# Substitutions in an antibody Fv against a peptidoglycan-binding domain

The target is a peptidoglycan-binding domain-containing protein from Streptosporangiaceae.

Target sequence: MKAGAPRPGGGTSPATGGQVPAFPGRLLKYPPITRGDDVRRWQKQAKALGYQLNVDGAYGPASRAVCRKIQRAAGLGDDGIVGKLTWRATFAAKPK

Starting Fv, with heavy chain (HC) and light chain (LC) each numbered sequentially: VH: QVQLVQSGAEVRKPGASVKVSCKASGDSFNDYAFSWVRQAPGQGLEWMGGIVPLLRLANYAQAFQGRVTITANESTSTAYMELSSLRSEDTAIYYCARRYLGRPELDYWGAGTLVTVSS VL: DIQMTQSPSTLSASIGDRVTITCRASEGIDNYLAWYQQKPGKAPKLLIYKASSLQSGAPSRFSGSGSGTDFTLTISSLQPDDFATYYCQQGYGLSRTFGGGTKLEIK

Structure prediction before any mutation:
């Protein structure tokens, strides 16, 4: 699993700020559509970062496309799956 | 044409801080992320940390956590690295290097900034 | 941080030799491995990215291979310009750790 794989161990820490919320323990992906409050939480953060995305709790094609943009910016593999590394990068990033 | 122009050499005493700048010339500062890599005399390359300006996302090597701060100023296309609580072992050449967003490798490097820490 | 173990630390070779340098990651890094060449007094220069892709402008005698944890840089026929120090660097996840380097010297 490229992007979204469990963190490789070893401690790169994000700078600063509030805590990164705990990874929910499942991959957020499409297809099939992943639904839930964890998806909504991730979407809310992605929107706060400036990405065009509805916060509807349904991880569909738009969520996947935004995930890939975040992954590329963070230097991760861009498979469009929110795993532990993508979750951490998304919440360690700071809104404008 | 990409250029990464680093600030000039610095001399500091132990316990002080130093801030090194790296100005990216050319277009599209937000298309890149920047890393700081140092090299002590006769030693290998040591990654200190980096920043993704588009995301305001900084990250640091474990060995430097708590002593290093990496920032960027988008309007001046400049990345910064500040290292505090300097020791003689921090004498090194400090490089900035960039990666294109979407790529993991550091494809262009500045010429380096010598920081000398002496009592 | 992912540890990168590079070997050998020093390698003596003659012009025309086939040279191999190895790099091992402490954890799987897929193909997110780069090789850099550094000459004395100069900044490192990217040589290989994504384990096996040759950077534009790099000589075709350089090649890279491997995935996961074990990687190799090969110079098929050593030239005078190739005497330098070589570093591997992982780019998996958020860190960018380097191997300890291999100094390639003329025999």
């Amino acid at each position: 699993m490229k992007a979204g794989a469990p963190r490789p161990g070893g401690g790169t820490s994000p700078a600063t700020g509030g805590q990164v919320p705990a990874f929910p323990g499942r991959l957020l992906k499409y297809p099939p559509i992943t639904r839930g409050d964890d998806v909504r939480r991730w979407q809310k953060q992605a929107k706060a970062l400036g990405y065009q995305l509805n916060v509807d709790g349904a991880y569909g094609p738009a969520s996947r496309a935004v995930c890939r943009k975040i992954q590329r910016a963070a230097g991760l593999g861009d498979d469009g799956i929110v795993g532990k590394l993508t979750w951490r990068a998304t919440f360690a990033a700071k809104p404008k | 044409q990409v250029q990464l122009v680093q600030s000039g050499a610095e001399v500091r005493k132990p316990g002080a801080s130093v801030k090194v700048s790296c100005k990216a010339s050319g277009d599209s500062f937000n298309d890149y992320a920047f890393s700081w890599v140092r090299q002590a005399p006769g030693q290998g390359l040591e990654w200190m940390g980096g920043i993704v300006p588009l995301l305001r996302l900084a990250n640091y090597a474990q060995a430097f956590q708590g002593r290093v701060t990496i920032t960027a100023n988008e309007s001046t296309s400049t990345a910064y690295m500040e290292l505090s609580s300097l020791r003689s072992e921090d004498t090194a050449i400090y490089y900035c290097a960039r990666r294109y967003l979407g790529r993991p490798e550091l494809d262009y490097w500045g010429a380096g900034t010598l920081v000398t820490v002496s009592s | 941080d992912i540890q990168m173990t590079q070997s050998p630390s020093t390698l003596s070779a003659s012009i025309g030799d086939r040279v191999t340098i190895t790099c091992r990651a402490s954890e799987g890094i897929d193909n997110y491995l780069a090789w850099y060449q550094q000459k004395p007094g100069k900044a490192p220069k990217l040589l290989i990215y994504k384990a096996s892709s040759l950077q534009s402008g790099a000589p075709s005698r350089f090649s890279g291979s491997g995935s996961g944890t074990d990687f190799t840089l090969t110079i098929s026929s050593l030239q005078p310009d190739d005497f330098a120090t070589y570093y591997c660097q992982q780019g998996y996840g958020l860190s960018r750790t380097f191997g300890g380097g291999t100094k390639l010297e003329i025999k």

All structures and binding outcomes described here are computed, and none has been measured.

## Candidate 1: HC R to N at position 56

The starting design is the current lead, and its HC R56, in CDR-H2, lies against target K94 and K96. With asparagine there, the Fv is predicted to bind far worse. No reliable complex emerges, which suggests that arginine supplies something at this target loop that asparagine cannot.

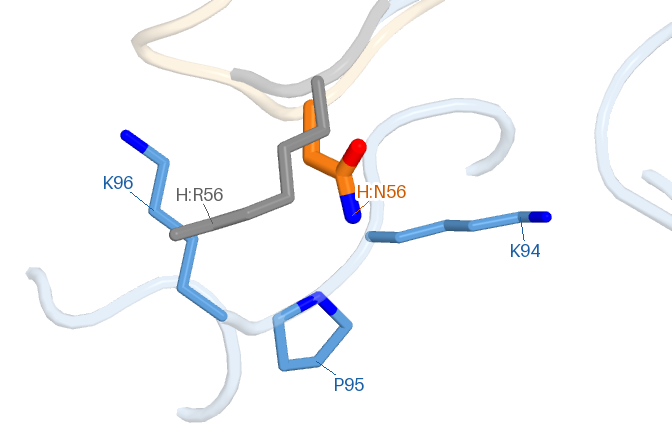
HC R to N at position 56 beside target K94, P95 and K96, with the old side chain gray, the new one orange and target residues blue. These views use one predicted model apiece and draw its polar contacts as dashes; some don't hold up in repeat predictions, and the text doesn't count them.

## Candidate 2: LC Y to V at position 92

Valine replaces LC Y92, a CDR-L3 residue hydrogen-bonded to the backbone of target K2. Predicted binding is worse. Valine only grazes target G75, and the Fv shifts: LC G93 gains a backbone hydrogen bond with target G75 and LC L94 meets target A74, while HC R99 loses its bond to that alanine. The larger tyrosine may help position the Fv.

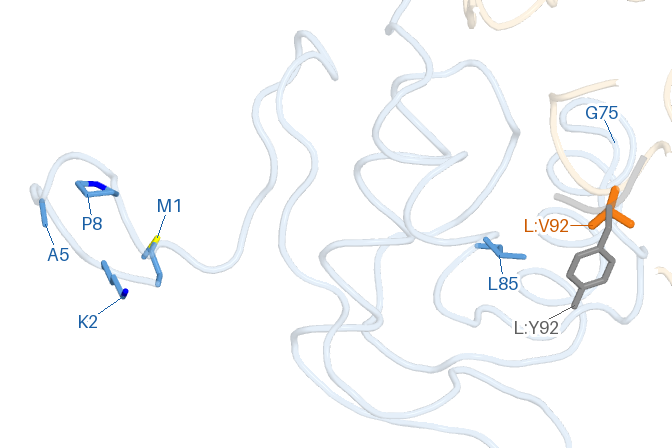
LC Y to V at position 92, with target M1, K2, A5, P8, G75 and L85.

## Candidate 3: HC P to R at position 104

HC P104, in CDR-H3, makes only glancing contact with target G75. The arginine candidate is predicted to bind better and becomes the current lead. HC R104 rests against target G75 and L76 and hydrogen-bonds to the latter's backbone, although LC Y32 loses contact with target G77. A long hydrogen-bond donor probably suits this loop, whose backbone offers partners that proline cannot use.

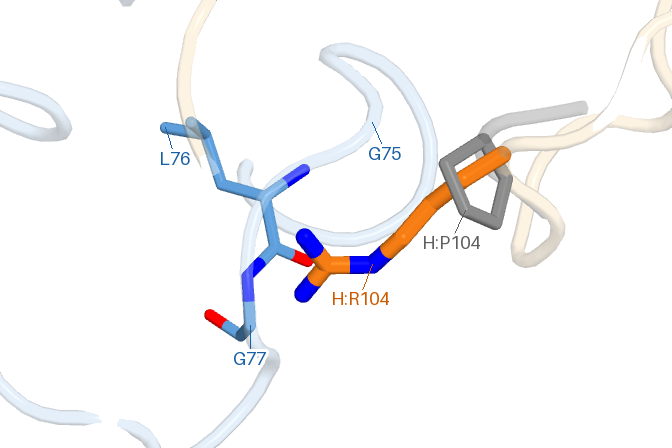
HC P to R at position 104, with target G75, L76 and G77.

## Candidate 4: HC G to Y at position 102

This substitution puts tyrosine in place of HC G102, which shares a backbone-to-backbone hydrogen bond with target R72. The candidate is predicted to bind worse. The bond disappears, and the ring hardly engages target R72. Glycine's small size and flexibility may let the two backbones approach.

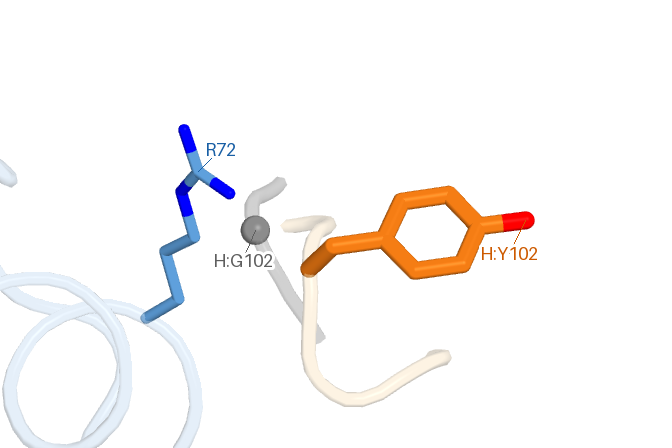
HC G to Y at position 102, with target R72.

## Candidate 5: HC R to Q at position 56

In the current lead, HC R56 contacts target K94 and K96 and hydrogen-bonds to the former's backbone. Glutamine makes predicted binding far worse. It keeps these contacts and adds a bond to the backbone of target P95, but the Fv shifts. The contacts do not explain the loss, nor does simple charge attraction, since the neighboring lysines are positive like arginine.

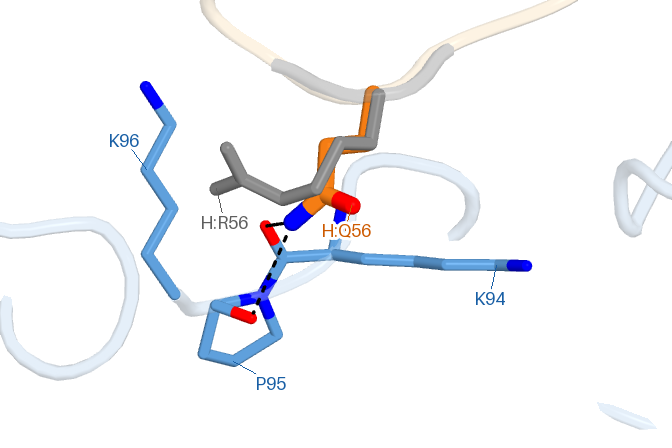
HC R to Q at position 56, with target K94, P95 and K96 and the old binder overlaid on the new pose.

## Candidate 6: HC L to F at position 57 and R to Y at position 103

Phenylalanine replaces HC L57, which sits against target A89, A92 and A93, and tyrosine replaces HC R103, which skims target G75. Together they give a candidate predicted to bind worse. Both new residues keep the same partners, so the cause is unclear and cannot be assigned to either substitution.

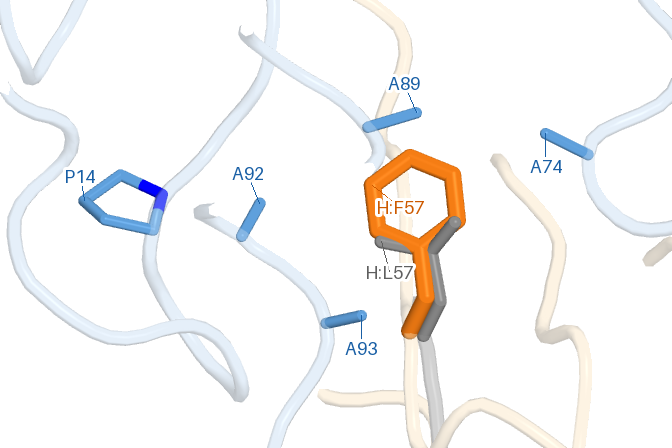
HC L to F at position 57, with target P14, A74, A89, A92 and A93.

## Candidate 7: HC L to Y at position 101

HC L101, in CDR-H3, rests on target A73. With tyrosine, the Fv is predicted to bind better, and this becomes the current lead. The partner is still target A73, so no new contact accounts for the gain. A flat ring may cover this small helical residue more fully than leucine does.

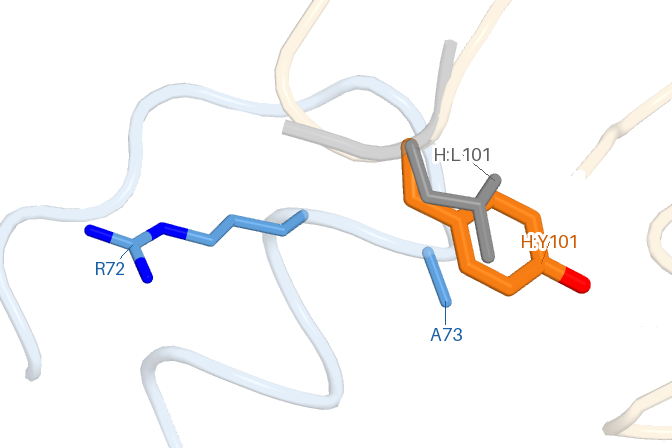
HC L to Y at position 101, with target R72 and A73.

## Candidate 8: LC G to R at position 93

LC G93, in CDR-L3, lightly brushes target G75, L76 and L85. The arginine candidate is predicted to bind far worse. The new side chain finds no lasting partner and the Fv moves, although HC R104 gains a hydrogen bond to the backbone of target G75. There may be too little room for arginine in the earlier arrangement.

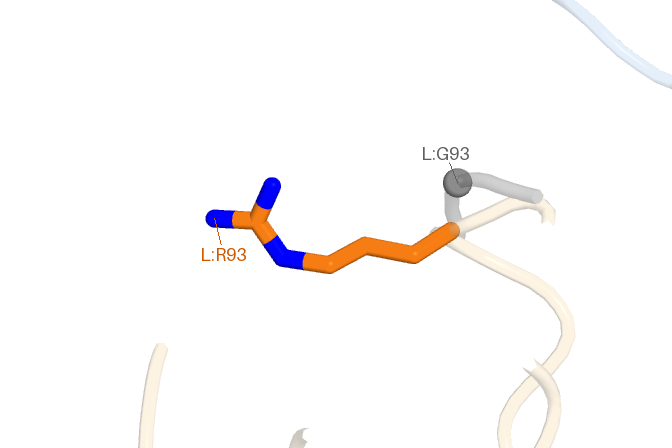
LC G to R at position 93, with the old binder overlaid on the new pose and no target residue near enough to draw.

## Candidate 9: HC A to I at position 58 and Y to D at position 100

Neither HC A58 nor HC Y100 touches the target consistently. Changed to isoleucine and aspartate, they yield an Fv that is predicted to bind better, and both substitutions enter the current lead. The new residues also lack steady contacts, but HC L57 now reaches target A74 and LC L94 reaches target A89. The benefit is probably indirect, perhaps through loop shape, and neither substitution can be credited alone.

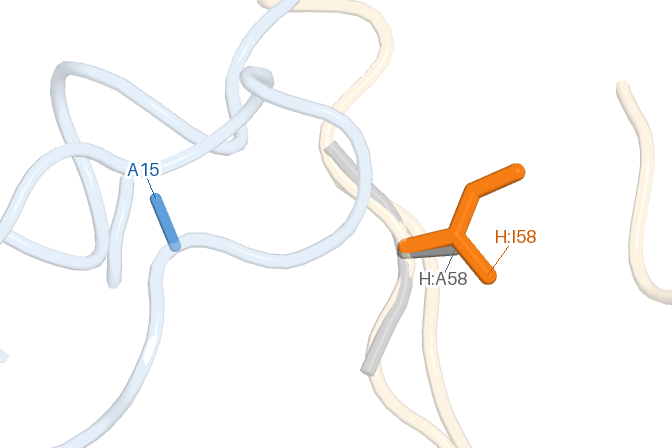
HC A to I at position 58, with target A15.

## Candidate 10: HC L to V at position 57 and R to T at position 99

HC L57 covers target A74, A89, A92 and A93, while HC R99 hydrogen-bonds to the backbone of target R72, A73 and A74. With valine and threonine in their places, predicted binding is far worse. The Fv cannot be placed with confidence. Shorter side chains may fail to reach the alanines, the backbone or both.

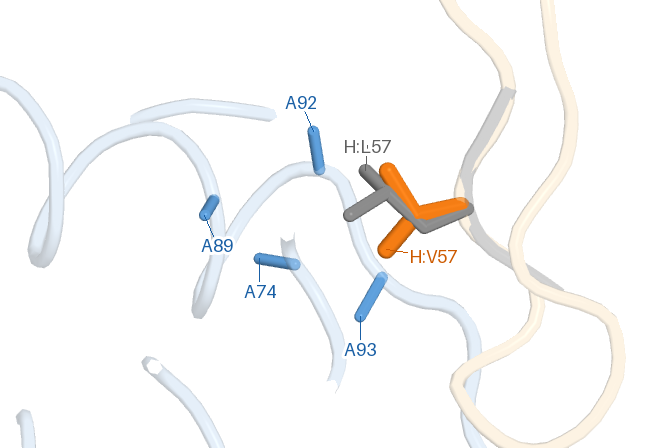
HC L to V at position 57, overlaid on the earlier pose, with target A74, A89, A92 and A93.

## Candidate 11: HC L to F at position 55 and LC L to I at position 94

Phenylalanine replaces HC L55, which contacts target Y51 and A73 and shares a backbone hydrogen bond with target K94. Isoleucine replaces LC L94, which lies against target L76, R88 and A89. This candidate is predicted to bind far worse, and its bound position is uncertain. Both substitutions preserve hydrophobicity, so shape probably matters at one site or both.

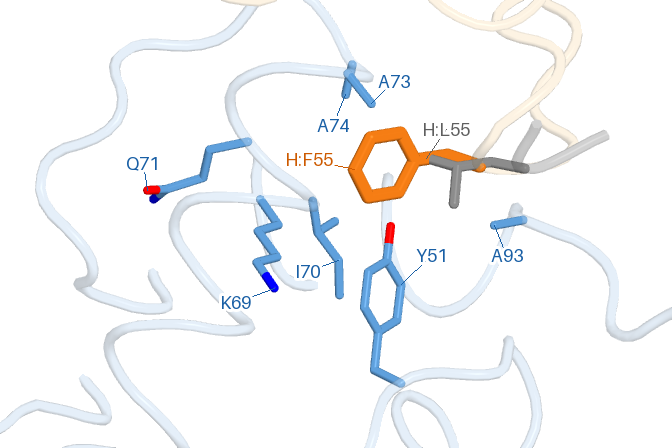
HC L to F at position 55, overlaid on the earlier pose, with target residues including Y51, I70, A73 and A93.

## Candidate 12: HC A to F at position 33

HC A33, in CDR-H1, is in marginal contact with target A73. Phenylalanine here leads to far worse predicted binding. The ring makes no stable target contact, while HC L55 gains target A74 and A93 and HC L57 loses target A74. The added bulk may disturb neighboring CDR-H2.

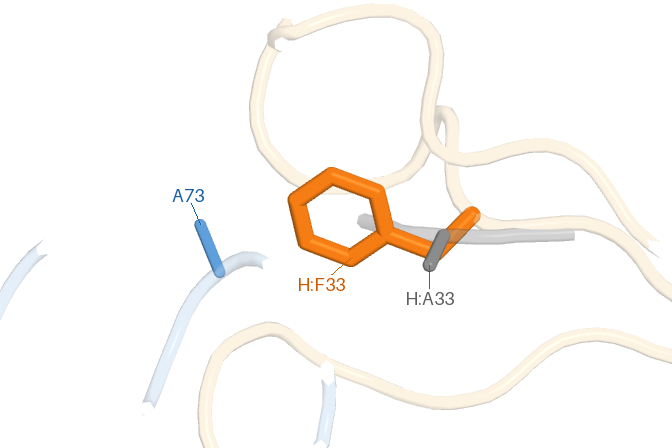
HC A to F at position 33, with target A73.

## Candidate 13: HC Y to R at position 101 and LC G to A at position 91

In the current lead, HC Y101 lies against target R72 and A73, and LC G91 grazes target G75. With arginine and alanine, the Fv is predicted to bind about equally well, and neither is carried forward. HC R101 keeps only target R72, and LC A91 has no steady partner. Target A74 passes from HC L57 to HC L55, and HC R99 loses its bond to target R72. The substitutions may each be neutral or may offset one another.

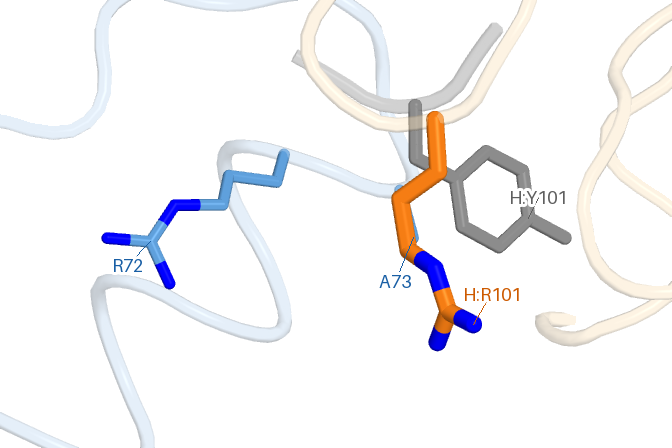
HC Y to R at position 101, with target R72 and A73 and the old binder overlaid on the new pose.

## Candidate 14: HC Y to L at position 101

HC Y101, which spans target R72 and A73, reverts to leucine. The candidate is predicted to bind worse. Leucine retains only target A73. Hydrogen bonds from HC R56 to target K94 and HC R99 to target R72 disappear, as does contact between LC L94 and target A89. In exchange, HC L55 meets target A74, HC I58 meets target A15, and HC R104 bonds to the backbone of target L76. Reaching target R72, as tyrosine and arginine do in this background, may be what matters.

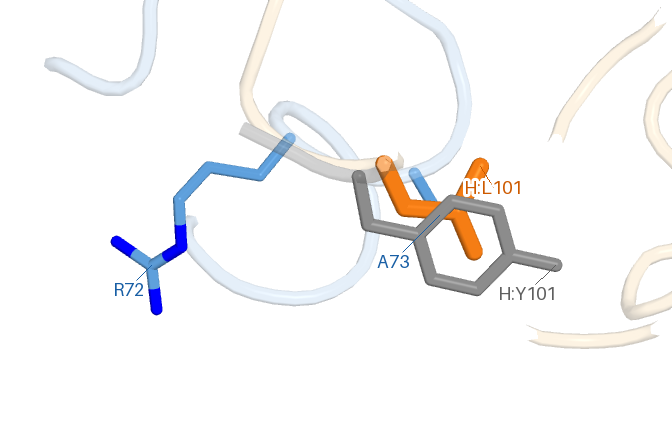
HC Y to L at position 101, with target R72 and A73 and the old binder overlaid on the new pose.

## Candidate 15: HC L to A at position 55 and LC R to L at position 96

Alanine replaces HC L55, the partner of target Y51, A73 and K94, and leucine replaces LC R96, which hydrogen-bonds to the backbone of target G75. Predicted binding is far worse, with no dependable bound arrangement. The loss of hydrophobic bulk, of a hydrogen-bond donor or of both could be responsible.

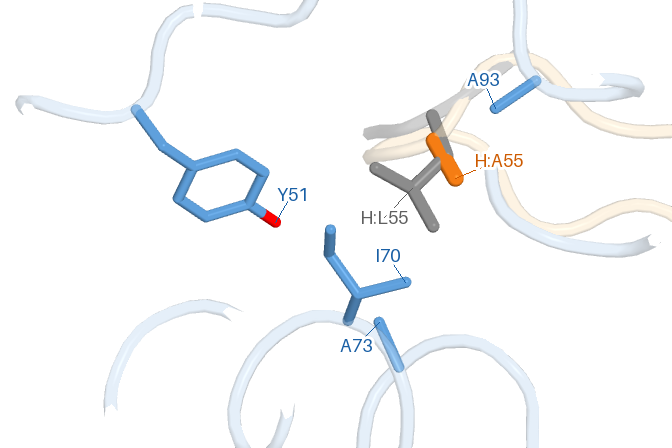
HC L to A at position 55, overlaid on the earlier pose, with target Y51, I70, A73 and A93.

## Final design

Candidate 9 is the best overall and is predicted to bind far better than the start, with a confidently modelled interface. Its substitutions are all in HC: A to I at position 58, Y to D at position 100, L to Y at position 101 and P to R at position 104.

Final sequence: VH: QVQLVQSGAEVRKPGASVKVSCKASGDSFNDYAFSWVRQAPGQGLEWMGGIVPLLRLINYAQAFQGRVTITANESTSTAYMELSSLRSEDTAIYYCARRDYGRRELDYWGAGTLVTVSS VL: DIQMTQSPSTLSASIGDRVTITCRASEGIDNYLAWYQQKPGKAPKLLIYKASSLQSGAPSRFSGSGSGTDFTLTISSLQPDDFATYYCQQGYGLSRTFGGGTKLEIK

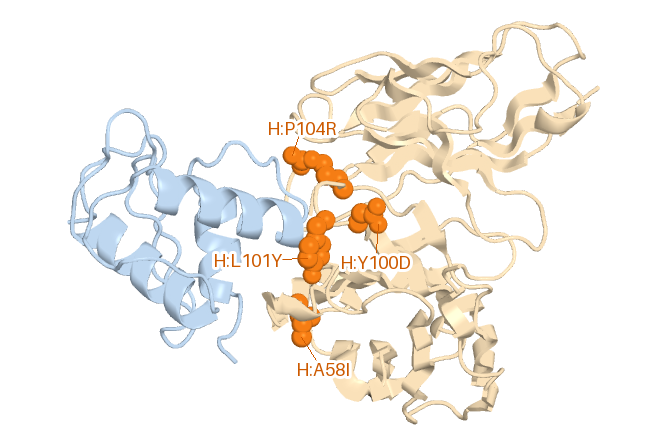
The final complex, with the target pale blue, the binder pale orange and side chains that differ from the start as orange spheres.

## What the predictions favor

The predictions favor hydrogen-bond donors facing the backbone of target R72 to L76, where a helix gives way to a loop. HC R99, LC R96 and the backbone of HC G102 make the bonds there in the final design. Alongside them, arginine is preferred to proline at HC 104, and tyrosine to leucine at HC 101. Near the target's C terminus, HC 56 favors arginine over either amide, and framework HC E74 forms a salt bridge with target K96.

Leucines at HC 55, HC 57 and LC 94 cover the alanine-rich surface and target Y51 and L76. Evidence for these leucines, as for HC R99 and LC R96, comes only from paired substitutions. HC I58 and D100 are likewise favored as a pair.

The predictions argue against bulky residues at HC 33, HC 102 and LC 93, and against valine at LC 92, where tyrosine finally rests on target L85.